# Redesigning a nanobody against a Sporichthya monooxygenase

The target is an antibiotic biosynthesis monooxygenase from Sporichthya.

Target sequence: MLLVARVPGITDPTEFQAEAEAALAALATRPGWVSGRIGRALDDPDCWVLVCEWDDVGSGRRGLTTGAVRIAIMPLMARLPNEPGTFEIVSCA

Starting nanobody, numbered sequentially: EVQLQASGGGLVQAGGSLRLSCAASGSLFLVLAMAWYRQSPGKERELVAKSSYSGTSYADSVKGRFTISNDAAKNTVDLQMNSLKPEDTAVYYCNAGYYDFGSPNFRKTEVWGQGTQVTVSS

Co-folded model of the target and the binder:
């Protein structure tokens, strides 16, 4: 499963990056985690992207709802836009 | 689906205190914010107090008298109501904003409790 979220309008980049790194570190302790990336738009320094990958949808759902990581991911998850951001992986190269 | 269970309402004399409690339960969810609202007969529902990861806020009419506190690990929020006045008489509703990870697309949504009556008599 992929989680892909564009996060525009970040005016506090140091705080946002710290929140995102803490969230990724917590998620990485859970079974089925593959990778997480935080990027910034090349032409808009206030726009960030989060890209997370899990082995499957079940691993992603369990990881995101596990009590052990919940407090750590809350600041990041609260900033994400309310739009479709989770995807099934249908092909890899 | 997330459900809210609220408790602690009742009848109290002016100057008294009550503590409301609300707990969120369900599966595959992450609570982002919890709040207390109230509604008096003939009036619109109004925000009383809100707690989120970014802090707390209060209606001007309750500042200094009411205190909201949360336990993010337990998904609970409490409202300590001190120095109660007859004007505080209302049905109090707990509200939660949360991620629903049980849906096909992870969505932010909200849920309301059933409400609890608080009556303040002189």
């Amino acid at each position: 499963m992929l989680l892909v979220a564009r996060v525009p309008g970040i005016t506090d980049p140091t705080e946002f990056q710290a929140e995102a790194e803490a969230a990724l570190a917590a998620l990485a302790t859970r079974p089925g985690w593959v990778s997480g990336r935080i990027g910034r738009a090349l032409d808009d320094p206030d726009c960030w992207v989060l890209v997370c990958e899990w082995d499957d949808v079940g691993s992603g759902r369990r990881g995101l709802t596990t009590g052990a990581v919940r407090i750590a991911i809350m600041p990041l998850m609260a900033r994400l836009p309310n739009e479709p951001g989770t995807f099934e992986i249908v092909s890899c190269a | 689906e997330v459900q809210l269970q609220a408790s602690g309402g009742g009848l109290v004399q002016a100057g008294g205190s009550l503590r409301l409690s609300c707990a969120a339960s369900g599966s595959l969810f992450l609570v982002l914010a919890m709040a207390w609202y109230r509604q008096s007969p003939g009036k619109e529902r109004e925000l009383v107090a809100k707690s989120s990861y970014s802090g707390t806020s209060y209606a001007d009419s309750v500042k200094g008298r009411f205190t909201i506190s949360n336990d993010a690990a337990k998904n609970t929020v409490d409202l300590q109501m001190n120095s109660l006045k007859p004007e505080d008489t209302a049905v109090y509703y707990c509200n939660a904003g949360y991620y629903d990870f049980g849906s096909p697309n992870f969505r932010k949504t909200e849920v309301w409790g059933q409400g609890t009556q608080v009556t303040v008599s002189s």

Every structure and binding effect here is computed rather than measured.

## The binding loops and the target's helices

Does Y99W leave binding intact? The binder's Y99, in CDR3, rests on target M77 and hydrogen-bonds to its backbone. Yes, and predicted binding improves greatly. Tryptophan keeps both interactions and reaches target L80, probably because its larger ring covers more hydrophobic surface. This design becomes the reference, the best so far, on which further swaps are made.

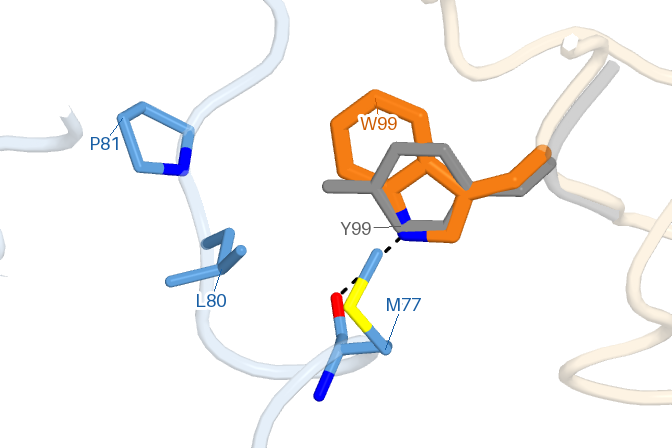
Y99W beside target M77, L80 and P81, with the old side chain gray, the new one orange and target residues blue. Only one of the repeated predictions is pictured each time, with dashes for its possible hydrogen bonds; the text counts only contacts that most of the models share.

Is binding better or worse with L28Y+R107D? In CDR1, L28 lies against target R61, while CDR3's R107 only grazes target N82. Better, the prediction says. Y28 spreads across target R61, R62 and T65, and D107 hydrogen-bonds to N82. Either could help, as could shedding positive charge near an arginine-rich site. Both swaps join the reference.

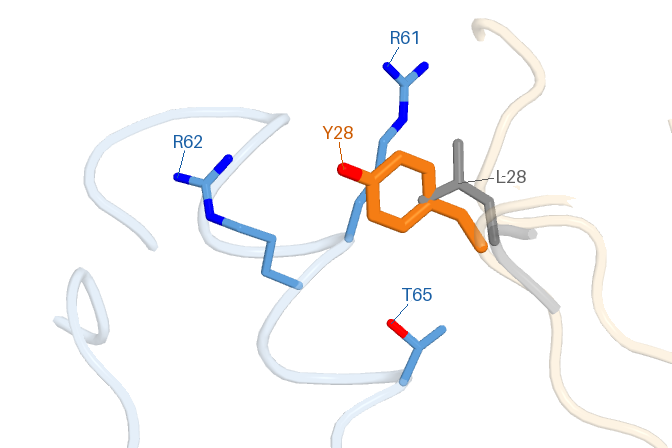
L28Y with target R61, R62 and T65.

Would Y53V+S103G bind less well than the reference? CDR2's Y53 covers target M74, P75 and A78, and the backbone of S103 bonds to target R61. No, it is predicted to bind better. V53 touches only M74 and G103 keeps the backbone bond, so the contacts don't explain the gain. Both swaps carry forward.

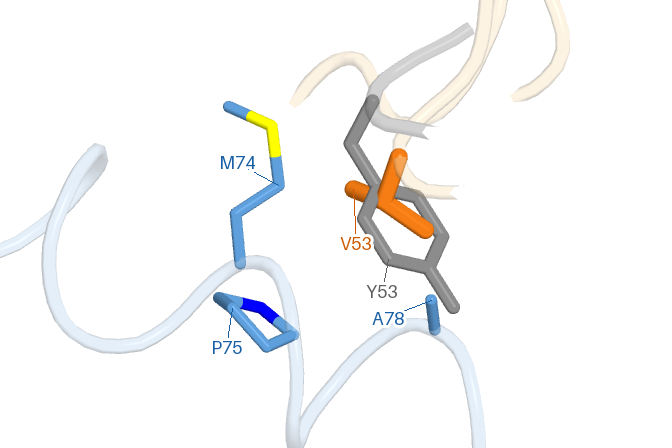
Y53V with target M74, P75 and A78.

## Around the target's L80–P84 loop

How does M34W+K108R change binding? The binder's M34 has no lasting target contact, while K108 bonds to the backbones of target A78 and L80, and touches and bonds to N82. Computed binding stays about level. W34 makes no steady contact either, and R108 keeps lysine's bonds while leaning on A78, suggesting that either basic side chain fits. The reference stands.

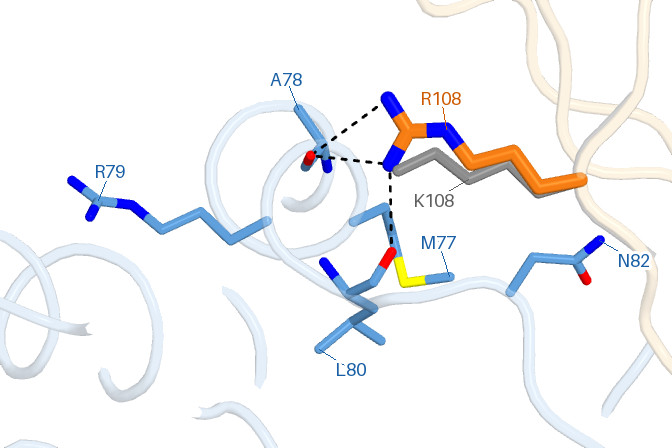
K108R with target M77, A78, R79, L80 and N82.

What does G97E+G102S+K108R do to recognition? G97 makes no steady target contact, G102's backbone bonds to target R61, and K108 holds target A78, L80 and N82. Predicted recognition improves. The three positions keep the same contacts, but the binder's W99 now reaches target P81 and P84. CDR3 may sit more snugly, though no one swap can take the credit. All three enter the reference.

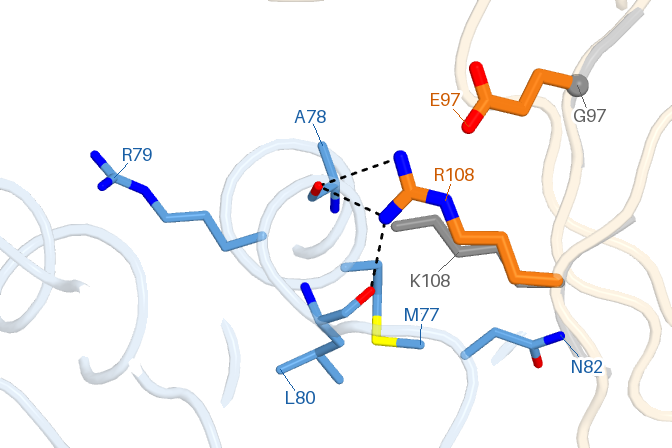
K108R and G97E with target M77, A78, R79, L80 and N82.

Does binding survive Y28S+D107N intact? Y28 lies across target R61, R62 and T65, and D107 bonds to target N82. No, modelled binding weakens. N107 keeps the bond, but little S28 hardly reaches the helix. Lost ring packing is a plausible cause, though the lost negative charge may count too.

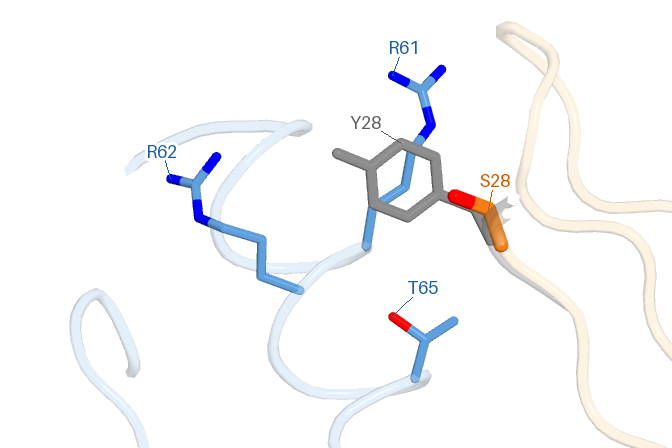
Y28S with target R61, R62 and T65.

Does L32W+R108M bind better or worse? CDR1's L32 sits on target M77 and A78, and R108 bonds to target A78, L80 and N82. Much worse, by prediction. The binder shifts, W32 lands on target M74, and M108 has no stable contact. Methionine cannot donate side-chain hydrogen bonds as arginine does, and tryptophan may be too bulky for leucine's place.

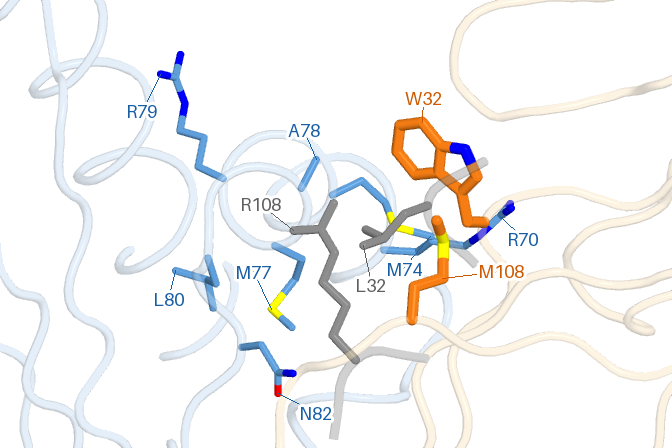
R108M and L32W with target R70, M74, M77, A78, R79, L80 and N82.

Would W99Y+R108K, restoring two starting residues, bind less well? W99 spans target M77, L80, P81 and P84, and R108 grips the same loop. Yes, it is expected to bind far less well. K108 keeps arginine's contacts, but Y99 touches only M77 and loses the backbone bond to it. The binder's D107 also lets go of target N82. Given what Y99W did alone, the smaller ring is the likelier culprit.

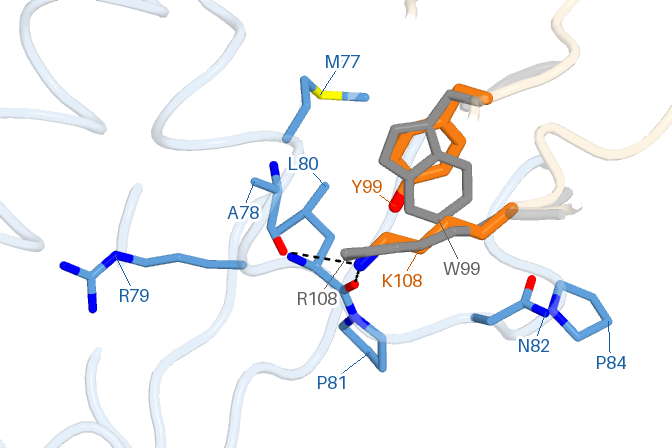
R108K and W99Y with target M77, A78, R79, L80, P81, N82 and P84.

## The aromatic side chains of CDR1 and CDR3

How does F29Y+F101L affect binding? F29 skims target T65 and R70, while F101 nestles against target L64, T65 and M77. It erodes predicted binding. Y29 stays peripheral, and L101 keeps its backbone bond to target R61 but packs against L64 alone. Leucine seems too small to bridge the two helices.

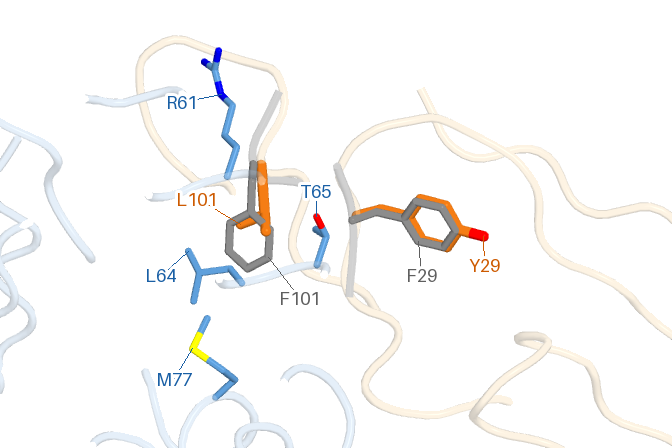
F101L and F29Y with target R61, L64, T65 and M77.

What happens to recognition with W99I? The tryptophan covers target M77, L80, P81 and P84 and bonds to M77's backbone. Computed recognition suffers badly. I99 only touches M77, and the binder's G103 trades its bond to target R61 for one to T86. Hydrophobicity alone seems insufficient without the broad ring and its NH donor.

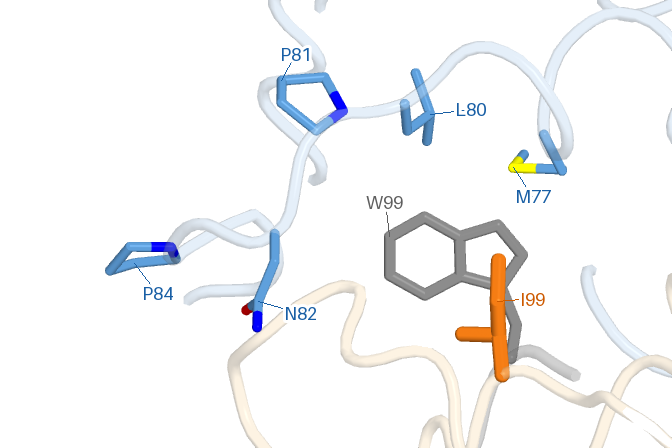
W99I with target M77, L80, P81, N82 and P84.

Does F106I+D107S preserve binding? F106 rests on target L64 and T86, and D107 bonds to target N82. No, it impairs binding in the model. I106 keeps T86 but exchanges L64 for target P84, and S107 loses the hydrogen bond. Both shorter side chains may simply lack the reach.

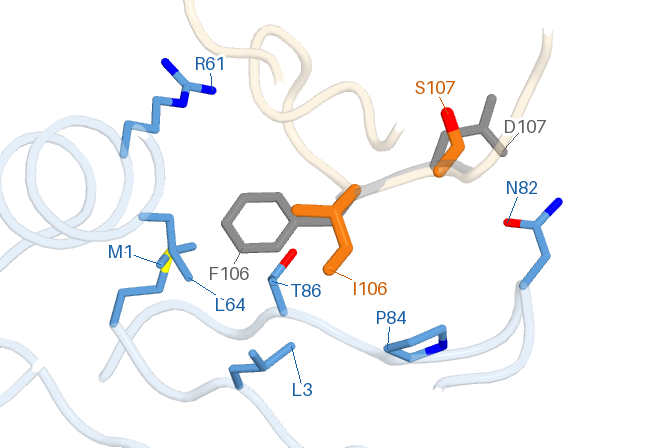
F106I and D107S with target M1, L3, R61, L64, N82, P84 and T86.

Is F29H+S102W better or worse than the reference? F29 brushes target T65 and R70, and S102 bonds to target R61 through its backbone. The prediction is worse. Both positions keep their contacts, so the cause is unclear, although the added bulk at 102 gains no packing.

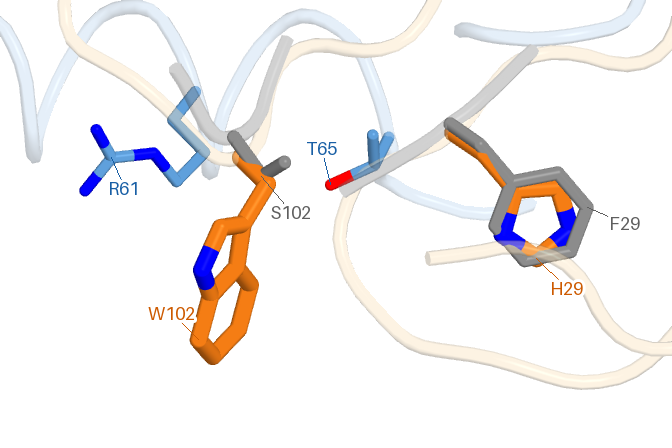
S102W and F29H with target R61 and T65.

## The helical face from R61 to A78

Would Y28Q+V53I weaken binding? Y28 covers target R61, R62 and T65, and V53 touches target M74. Yes, the predicted loss is large. Q28 makes only glancing contact, and I53 moves to target P75. Losing the ring may hurt, as with serine, but the larger drop could also involve position 53.

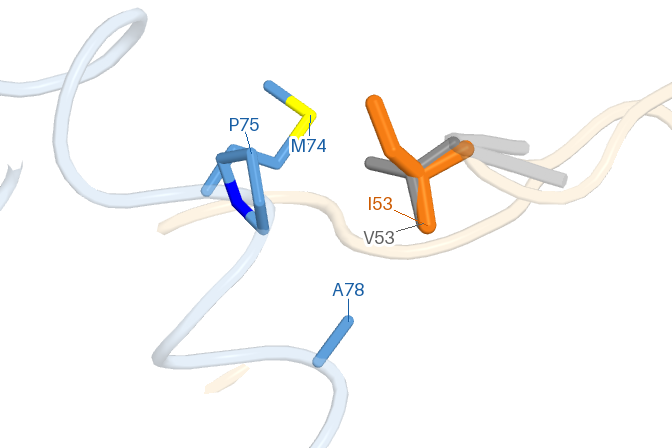
V53I with target M74, P75 and A78.

How does L30V+V53R+F101R alter binding? L30 fits among target R70, I73, M74 and M77, V53 meets M74, and F101 meets target L64, T65 and M77. Predicted binding falls sharply, and no reliable bound arrangement emerges. Shrinking one hydrophobic side chain and charging two others plausibly spoils the fit to this greasy patch flanked by arginines.

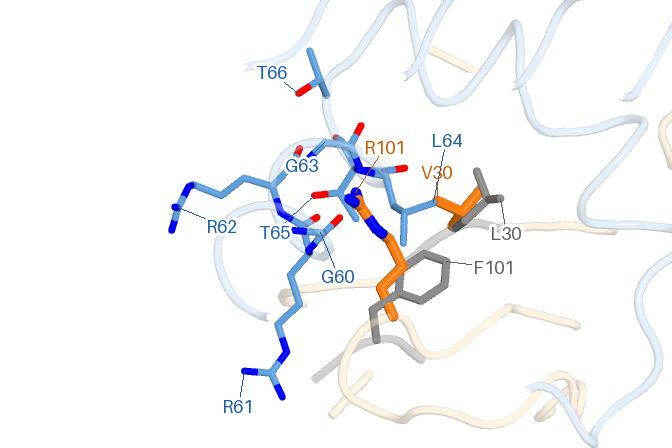
F101R and L30V, laid onto the reference's pose, with target residues G60 through T66.

How well does L32T+F101L recognise the target? Both original side chains touch target M77, with L32 also on target A78 and F101 on target L64 and T65. Modelled recognition is much poorer. T32 packs only on A78 and L101 only on L64. Uncovering M77 from two sides may explain why this fares worse than F29Y+F101L.

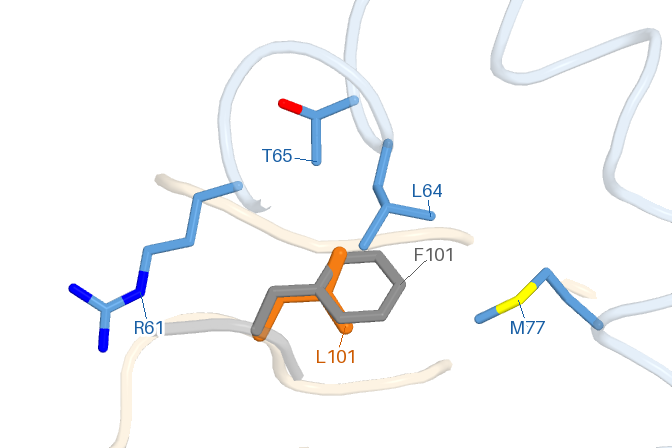
F101L with target R61, L64, T65 and M77.

Does F29W leave binding unharmed? F29 sits at the fringe of target T65 and R70. No, computed binding declines. W29 gains a backbone bond to R70, but the binder's framework residues A72 and A73 lose theirs. The larger ring may disturb that arrangement, costing more than it adds.

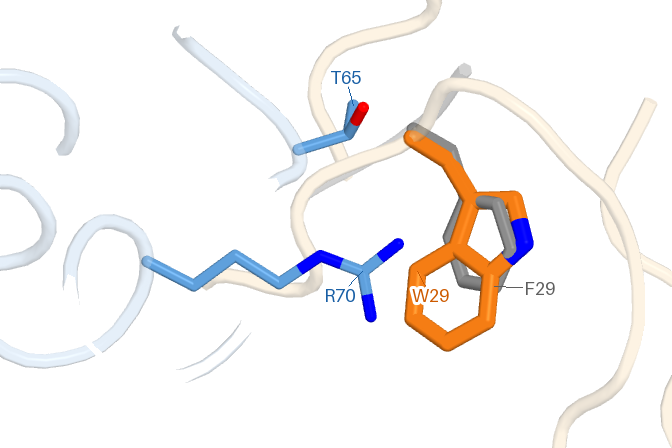
F29W with target T65 and R70.

Is binding stronger or weaker with Y28D+L32I? Y28 lies on target R61, R62 and T65, and L32 on target M77 and A78. Weaker, as modelled. I32 retains leucine's partners, while D28 scarcely meets the helix. Despite the nearby arginines, a negative charge appears no substitute for the ring.

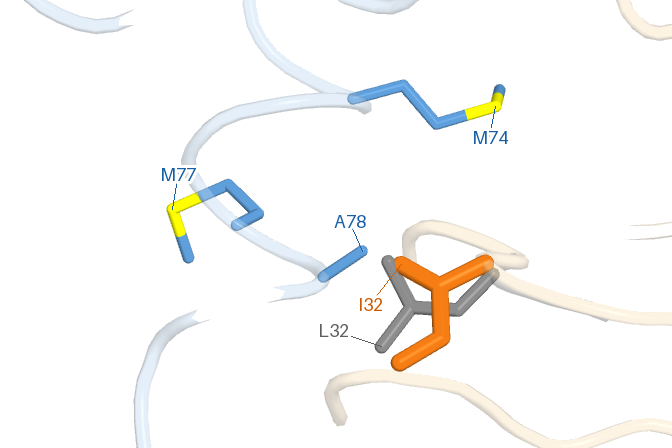
L32I with target M74, M77 and A78.

Would Y28D+W99L bind less well? Y28 covers target R61, R62 and T65, and W99 spans target M77, L80, P81 and P84. Yes, far less well by prediction, with no trustworthy placement on the target. There are no contacts to read, but losing two broad rings together is a plausible cause.

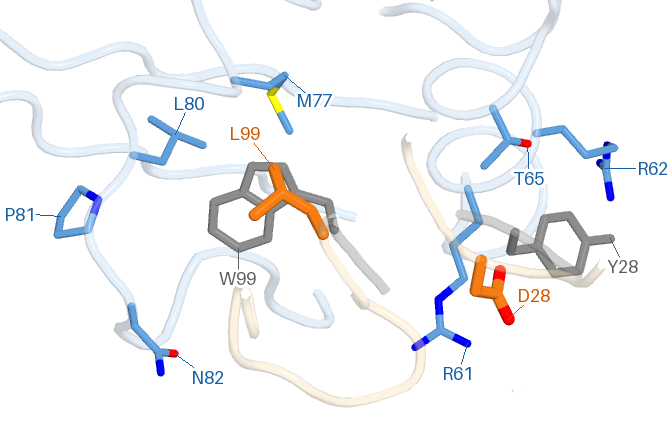
W99L and Y28D with target R61, R62, T65, M77, L80, P81 and N82.

## The whole interface

The best design carries L28Y+Y53V+G97E+Y99W+G102S+S103G+R107D+K108R. It is predicted to bind far better than the starting nanobody, with a confidently modelled interface.

Its sequence: EVQLQASGGGLVQAGGSLRLSCAASGSYFLVLAMAWYRQSPGKERELVAKSSVSGTSYADSVKGRFTISNDAAKNTVDLQMNSLKPEDTAVYYCNAEYWDFSGPNFDRTEVWGQGTQVTVSS

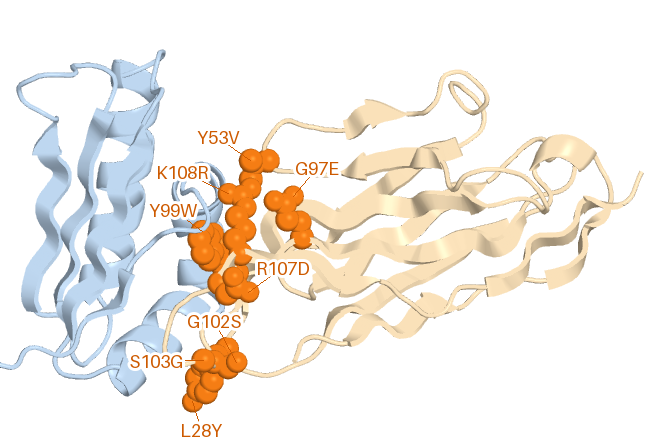
The final complex, with the target pale blue, the binder pale orange and side chains that differ from the start as orange spheres.

The predictions favor a binder that surrounds target M77 with hydrophobic side chains: leucines at 30 and 32, phenylalanine at 101 and, most clearly, tryptophan at 99, which also reaches the neighboring loop. Tyrosine at 28 covers the target's R61–T65 stretch, phenylalanine at 106 bridges target L64 and T86, and valine suffices at 53, although evidence for these comes from combined swaps.

Around that core, they favor hydrogen bonds: arginine or lysine at 108 for the backbone of target A78 and L80, aspartate at 107 for target N82, the CDR3 backbone for target R61, and framework residues 72, 73 and 75 for target R70.

The changes to avoid, on these predictions, are smaller rings or aliphatic side chains at 99, small or polar replacements for the binder's other packing residues, arginines on the hydrophobic patch, a nonpolar residue at 108, and tryptophan at 29, 32 or 102.